Side chains at the interface of a minibinder and a DUF2283 protein

The surface covered by this 87-residue minibinder comprises the target's N-terminal strand and a helix whose hydrophobic side chains are flanked by charged ones. The target is a DUF2283 domain-containing protein from Chloroflexota, possibly just one domain of it.

Target sequence: MNLKLKRLVRTHSSEQYALFDLTQTDEEDQPLTIGKLDLHYTGEGTYGTLLLWDMDSLQLEAERRRMFVQALLSELVLPMGLPNEFVVEFFAPTLDEYEVFHNLDEGTSNPAEAFERAD

Starting binder: DKFRLVIVGAFVIFRDDNGKKVKKLVAVKWFMVDLNDDEEYDRRYDYYYPELKKAGKKKVKKLKKKYPNAKFKISIETLILRIEIEN

Modelled complex:
Amino acid sequence: MNLKLKRLVRTHSSEQYALFDLTQTDEEDQPLTIGKLDLHYTGEGTYGTLLLWDMDSLQLEAERRRMFVQALLSELVLPMGLPNEFVVEFFAPTLDEYEVFHNLDEGTSNPAEAFERAD
Amino acid sequence: DKFRLVIVGAFVIFRDDNGKKVKKLVAVKWFMVDLNDDEEYDRRYDYYYPELKKAGKKKVKKLKKKYPNAKFKISIETLILRIEIEN
């Protein structure tokens, strides 16, 4: 199983990652995006949301998925510091609908490219 | 170059009173190692394995009270992920 995390956003108190399955490709021959992770760092702890919408690509039974999610979050959050506590909500959605909204320009089907043009 | 996230779980496996197979995660440990560092992998695995086994045995003891006629198996299972982080 080959997982890639790409940091999309970093501020002084937050991060956003896109998660990719390197064993699969989309229709444009790019690594398949399988999720997003949003993290917010506070003085009281780390809070976030993990979305994994292609859990079948991980080929994990339910209890092994719990093991995977717990370990992944612990590895990503613990090095970032104080305090060590975190609360992350996990969702495994089916993406029946997907749409990117941006405030001005159009003409791209690539969400990363859309964000580059925004502002 | 690349690292592995190694995740080791202790599971207790049994059939309930209806014959349904139940697999329950009891404890988990994880560590990062260099992709080709088998010595560090073995050292970290051997360090955690007794604790994982003990947690499994403790859970079996509790479950025997609820399921006195069930047969229990402790399974120590490893999941390895190659992880790349791109800034």
């Amino acid at each position: 199983m080959n997982l890639k995390l790409k940091r999309l956003v970093r501020t002084h108190s937050s991060e956003q990652y896109a998660l990719f399955d390197l064993t699969q490709t989309d229709e444009e021959d790019q690594p398949l995006t399988i999720g997003k992770l949003d993290l917010h760092y506070t003085g009281e702890g780390t809070y976030g949301t993990l979305l994994l919408w292609d859990m079948d690509s991980l080929q994990l039974e339910a209890e092994r998925r719990r093991m995977f999610v717990q370990a992944l979050l612990s590895e990503l959050v613990l090095p970032m510091g104080l305090p060590n506590e975190f609360v992350v909500e996990f969702f495994a959605p089916t993406l029946d609908e997907y749409e990117v909204f941006h405030n001005l320009d159009e003409g791209t089907s690539n969400p990363a490219e859309a964000f580059e043009r925004a502002d | 170059d690349k690292f592995r996230l190694v995740i080791v779980g202790a599971f207790v496996i049994f059939r309930d009173d209806n014959g349904k197979k139940v697999k329950k995660l009891v404890a988990v440990k994880w560590f990062m190692v260099d992709l080709n560092d088998d010595e560090e992998y073995d050292r970290r695995y051997d360090y955690y394995y007794p604790e994982l086994k003990k947690a499994g045995k403790k859970k079996v003891k509790k479950l025997k009270k609820k399921y006195p006629n069930a047969k229990f198996k402790i399974s120590i299972e490893t999941l390895i992920l190659r992880i790349e982080i791109e800034n």

Every structure and outcome here is computed, and none has been measured. Each variant carries mutations in the binder and is compared with the parent, the best design so far, which stays in place until a variant outranks it.

1. What does M32→R do in the binder's second strand? The starting design has no reliably modelled pose, so the methionine's contacts are unknown. Prediction: The variant comes out far ahead and becomes the parent. R32 lies against E75 on the target helix and forms a salt bridge with it. This charge pairing, which methionine cannot offer, probably helps fix the binder's position.

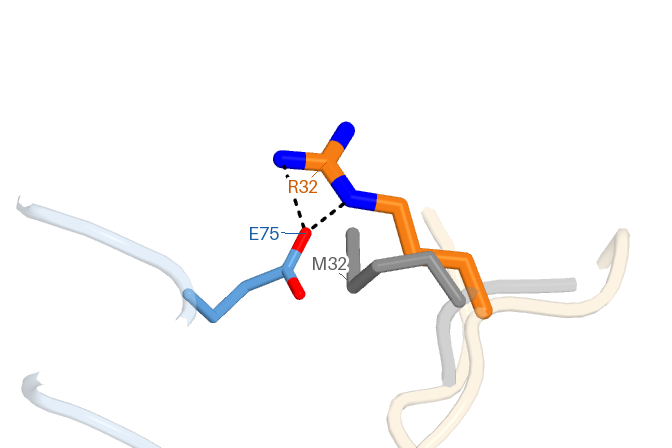
M32→R beside target E75, with the old side chain in gray, the new one in orange and target residues in blue. Only one of the repeated predictions is pictured each time, with dashes for its possible hydrogen bonds; some don't hold up in repeat predictions, and the text doesn't count them.

2. How do I7→T and R82→P fare together? I7, in the first strand, touches target M67 and A71, while R82, in the third, touches target N2 and makes backbone hydrogen bonds with M1 and L3. Prediction: The pair ranks lower. T7 keeps both contacts, but P82 retains only the bond to L3. Proline has no amide hydrogen and likely disrupts strand pairing, though a polar threonine on a hydrophobic patch may also cost something.

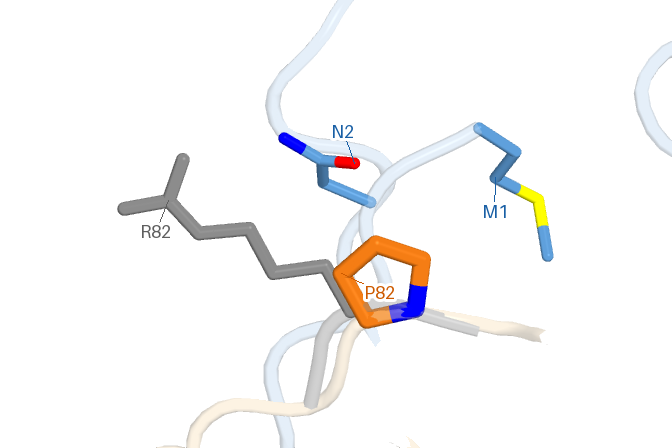
R82→P with target M1 and N2.

3. What follows from W30→I with D46→N? W30, in the second strand, rests on target A71 and S74; D46, in the first helix, has no lasting target contact. Prediction: This variant falls behind the parent. I30 reaches only A71, and binder F11 and L25 lose target R64 and R66, respectively. The sheet may sit differently on the helix, but the two mutations' effects cannot be separated here.

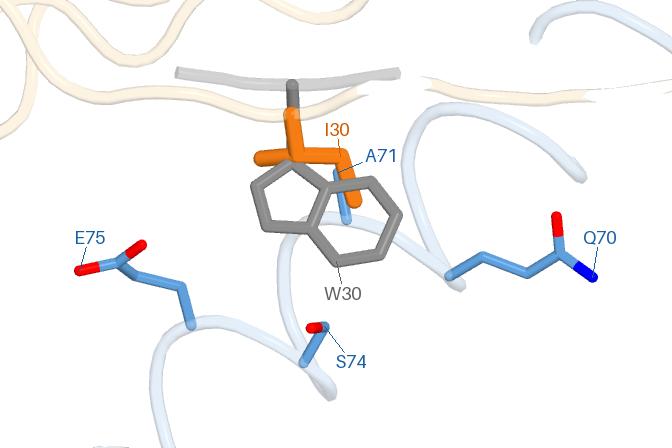
W30→I with target Q70, A71, S74 and E75.

4. Where do R32→M and L79→P leave the design? R32 holds the salt bridge to target E75, and L79, in the third strand, meets target F68. Prediction: Far behind, with no dependable pose. Restoring methionine removes the charge pair and could be explanation enough, since the starting design also lacks a pose. Proline may additionally distort the strand.

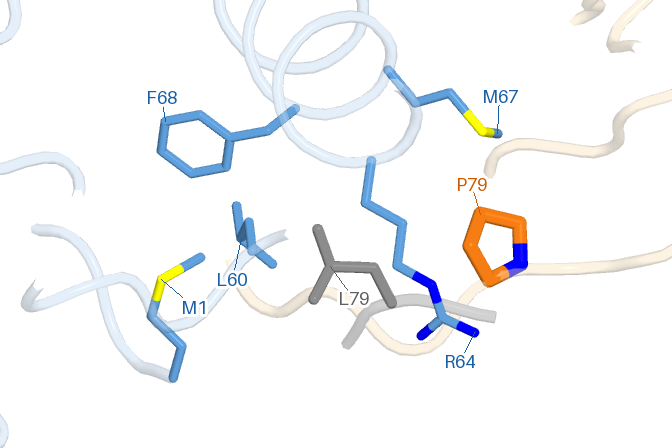
L79→P with target M1, L60, R64, M67 and F68.

5. What about R32→Y with L81→S? R32 pairs with target E75, while L81, in the third strand, sits against target M1 and F68. Prediction: The variant ranks much lower and cannot be placed on the target with confidence. Tyrosine lacks the positive charge and serine offers little hydrophobic surface, so either could be responsible.

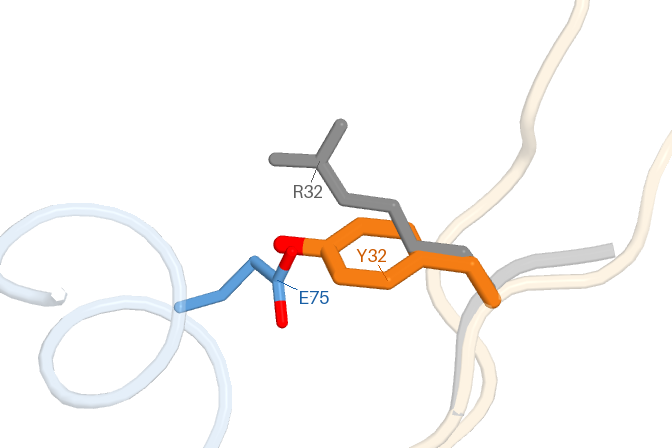
R32→Y near target E75, with the variant laid onto the parent's pose.

6. How does the third strand take L81→I and I83→V? L81 contacts target M1 and F68, and I83 contacts target L3. Prediction: The pair comes out ahead, and both mutations carry forward. I81 keeps the same partners, while V83 only grazes target L3 and L5. The contacts do not explain the gain, although β-branched isoleucine may suit the strand better than leucine.

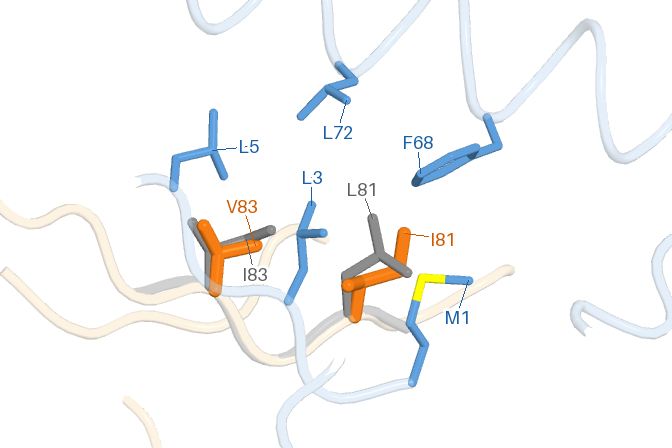
L81→I and I83→V with target M1, L3, L5, F68 and L72.

7. What is the effect of V8→M with L79→F? V8, in the first strand, brushes target M67, and L79 lies on target M67 and F68. Prediction: The design ranks lower. M8 still scarcely meets M67, while F79 adds target L60 and R64. Despite other small additions, binder F11 loses target R64, and binder K23 loses its salt bridge to target E61. The larger ring may be displacing useful neighbors, though M8 could contribute.

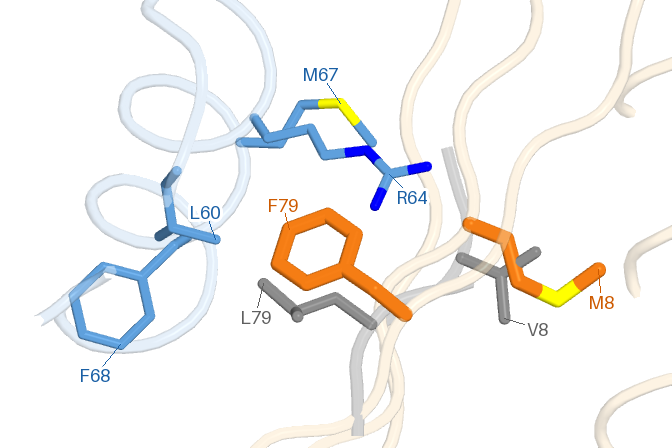
L79→F and V8→M with target L60, R64, M67 and F68.

8. What happens with W30→L and E86→M? W30 spans target A71, S74 and L78. E86, in the third strand, touches target K4 and K6, forms a salt bridge with K4, and bonds to the backbone of L5 and R7. Prediction: The variant lands far behind. L30 touches target A71 and E75. M86 keeps the backbone bonds and K4 contact, but loses K6 and the salt bridge. Binder I7, F11 and L79 also shed contacts, so altered packing and the missing charge are both plausible causes.

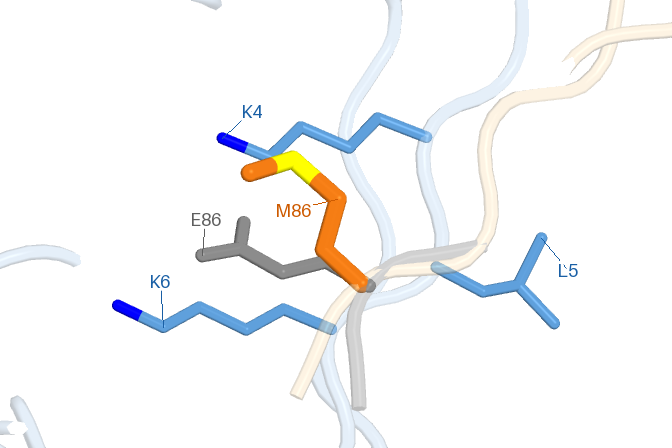
E86→M with target K4, L5 and K6.

9. Does F3→H alter the ranking? F3, in the first strand, has no consistent contact with the target. Prediction: It ranks far lower. H3 makes glancing contact with target E75, and binder L79 loses target M67. These changes hardly account for the drop; phenylalanine may instead be supporting the binder's own fold.

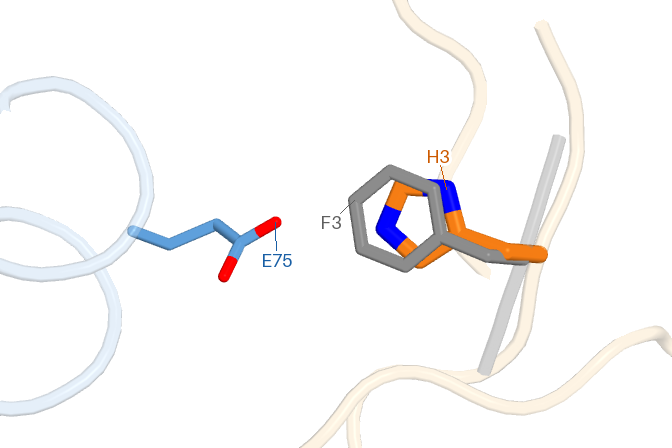
F3→H with target E75.

10. How do G9→M and I81→V compare with the parent? G9, in the first strand, just reaches target M67, and I81 touches target M1 and F68. Prediction: They come out behind. V81 keeps its partners, and M9 settles against target R64 and M67. Binder L5 and W30 gain contacts, but I7 and F11 both lose target M67, and F11 also loses target E63. Methionine may crowd an occupied patch, although its effect is not isolated.

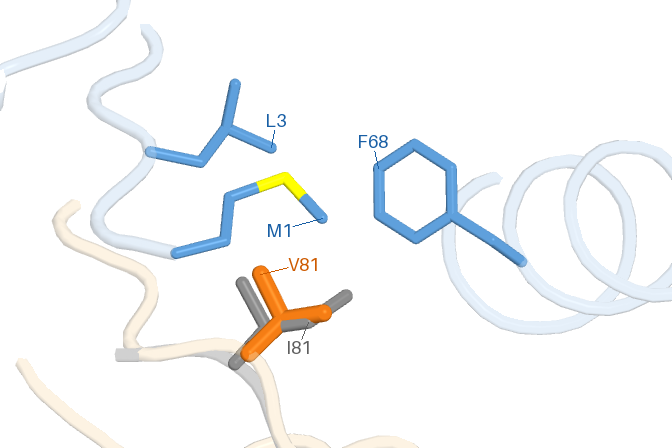
I81→V with target M1, L3 and F68.

11. What does W30→I do alone? The tryptophan covers target A71, S74 and L78. Prediction: The variant ranks far below the parent. I30 retains only A71, while binder I7, F11 and K23 lose target F68, R64 and E63, respectively. The cost may lie in this wider shift across the helix more than in side-chain size itself.

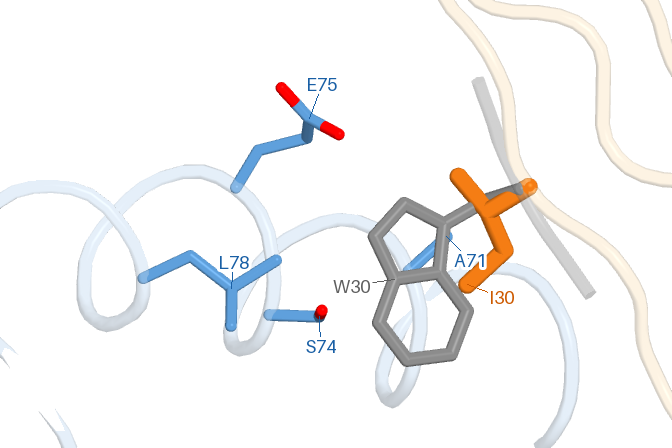
W30→I with target A71, S74, E75 and L78.

12. And V28→S, in the second strand? The valine leans on target M67. Prediction: The two designs are about level, so the parent stays. S28 still touches M67, though binder L79 no longer does. A hydrophobic side chain appears dispensable at this position.

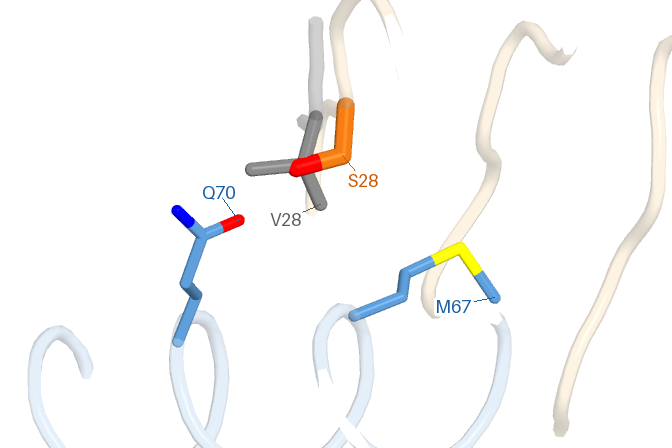
V28→S with target M67 and Q70.

13. What comes of Y41→I with V83→L? Y41, in the first helix, makes no persistent target contact, and V83 skims target L3 and L5. Prediction: This pair ranks higher and becomes the parent. L83 makes fuller contact with L3, which binder I81 now reaches too, while I41 stays out of the interface. Closer hydrophobic packing on the target strand is a plausible reason, but I41 could help within the binder.

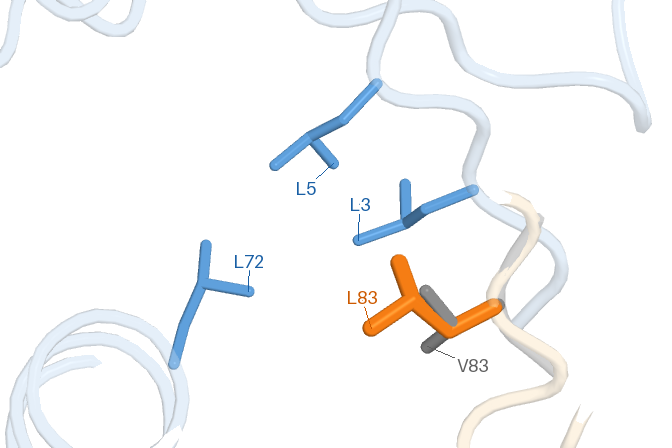
V83→L with target L3, L5 and L72.

14. Where does I81→W rank? The isoleucine sits among target M1, L3 and F68. Prediction: Far lower than the parent. W81 keeps those partners and adds target L58, while binder L79 trades target F68 for R64. The bulky indole probably pushes its neighbor away from a favorable hydrophobic contact.

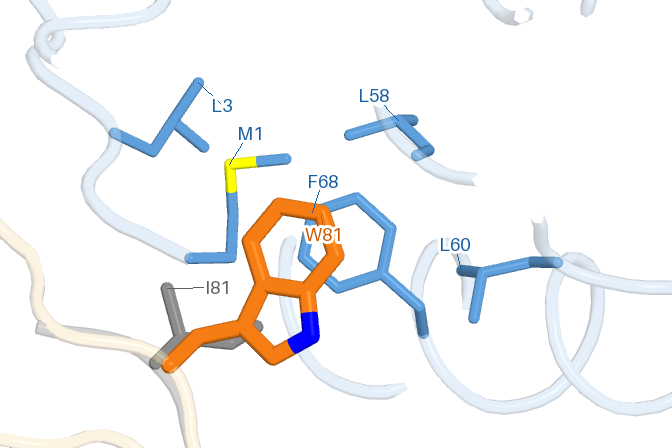
I81→W with target M1, L3, L58, L60 and F68.

15. How does the design respond to W30→V and I81→V? W30 contacts target A71, S74 and L78, and I81 contacts target M1, L3 and F68. Prediction: The variant roughly ties with the parent and is not carried forward. V30 touches only A71, and V81 keeps its partners. Unlike with isoleucine at position 30, no contacts disappear elsewhere, which may be why losing tryptophan is tolerated in this setting.

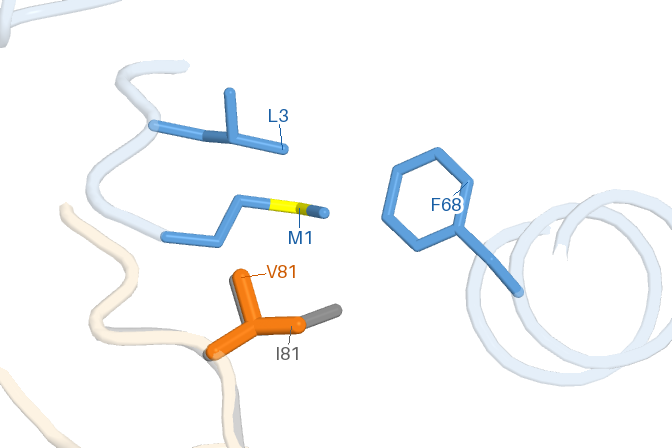
I81→V with target M1, L3 and F68.

16. What do W30→L and E84→L do together? W30 lies over target A71, S74 and L78. E84, in the third strand, touches target K4 and bonds to the backbone of L3 and L5. Prediction: The pair comes out far behind. L30 keeps only A71, whereas L84 preserves the glutamate's contacts. Some contacts appear elsewhere, but binder L25, R32 and N87 lose packing against target R66, E75 and R7, respectively. That rearrangement, or removing a negative charge beside K4, may be the cause.

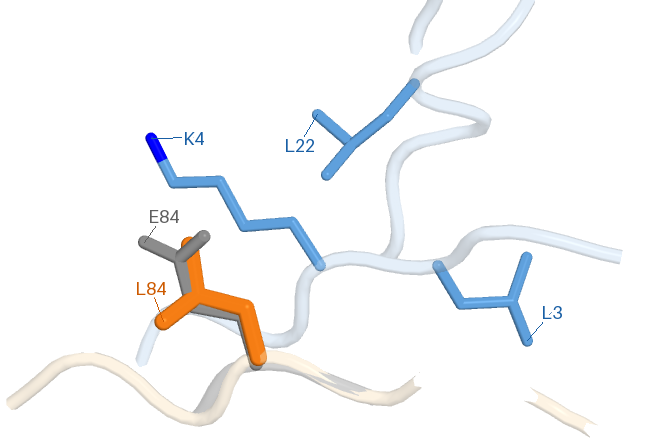
E84→L with target L3, K4 and L22.

The best design overall is variant 13, which differs from the start by M32→R, Y41→I, L81→I and I83→L. It comes out far ahead of the start in the prediction, with a confidently modelled interface.

Final binder: DKFRLVIVGAFVIFRDDNGKKVKKLVAVKWFRVDLNDDEEIDRRYDYYYPELKKAGKKKVKKLKKKYPNAKFKISIETLIIRLEIEN

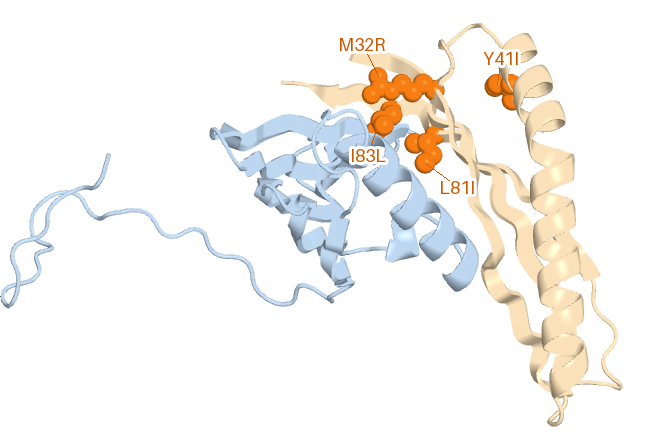
The final complex, with the target in pale blue, the binder in pale orange and side chains that differ from the start as orange spheres.

The predictions favor a binder that pairs a strand with the target's N-terminal strand and lays hydrophobic side chains across its helix. Binder positions 82, 84 and 86 supply the backbone hydrogen bonds. Binder I7, F11 and L79 cover the patch around target M67, F68 and A71, while medium-sized aliphatic residues at 81 and 83 fit against target L3. Arginine at 32, opposite target E75, has the clearest individual support. Further salt bridges join binder K23, E77 and E86 to target E61, R64 and K4, respectively.

Tryptophan is the safest choice at binder position 30: variants with isoleucine or leucine rank lower, although one with valine holds level. Phenylalanine is preferred to histidine at 3 despite making no regular target contact, and position 28 accepts serine. The predictions argue against tryptophan at 81 and, less directly because the mutations come in pairs, against proline in the third strand, extra bulk at 9 or 79, and loss of the glutamates at 84 and 86.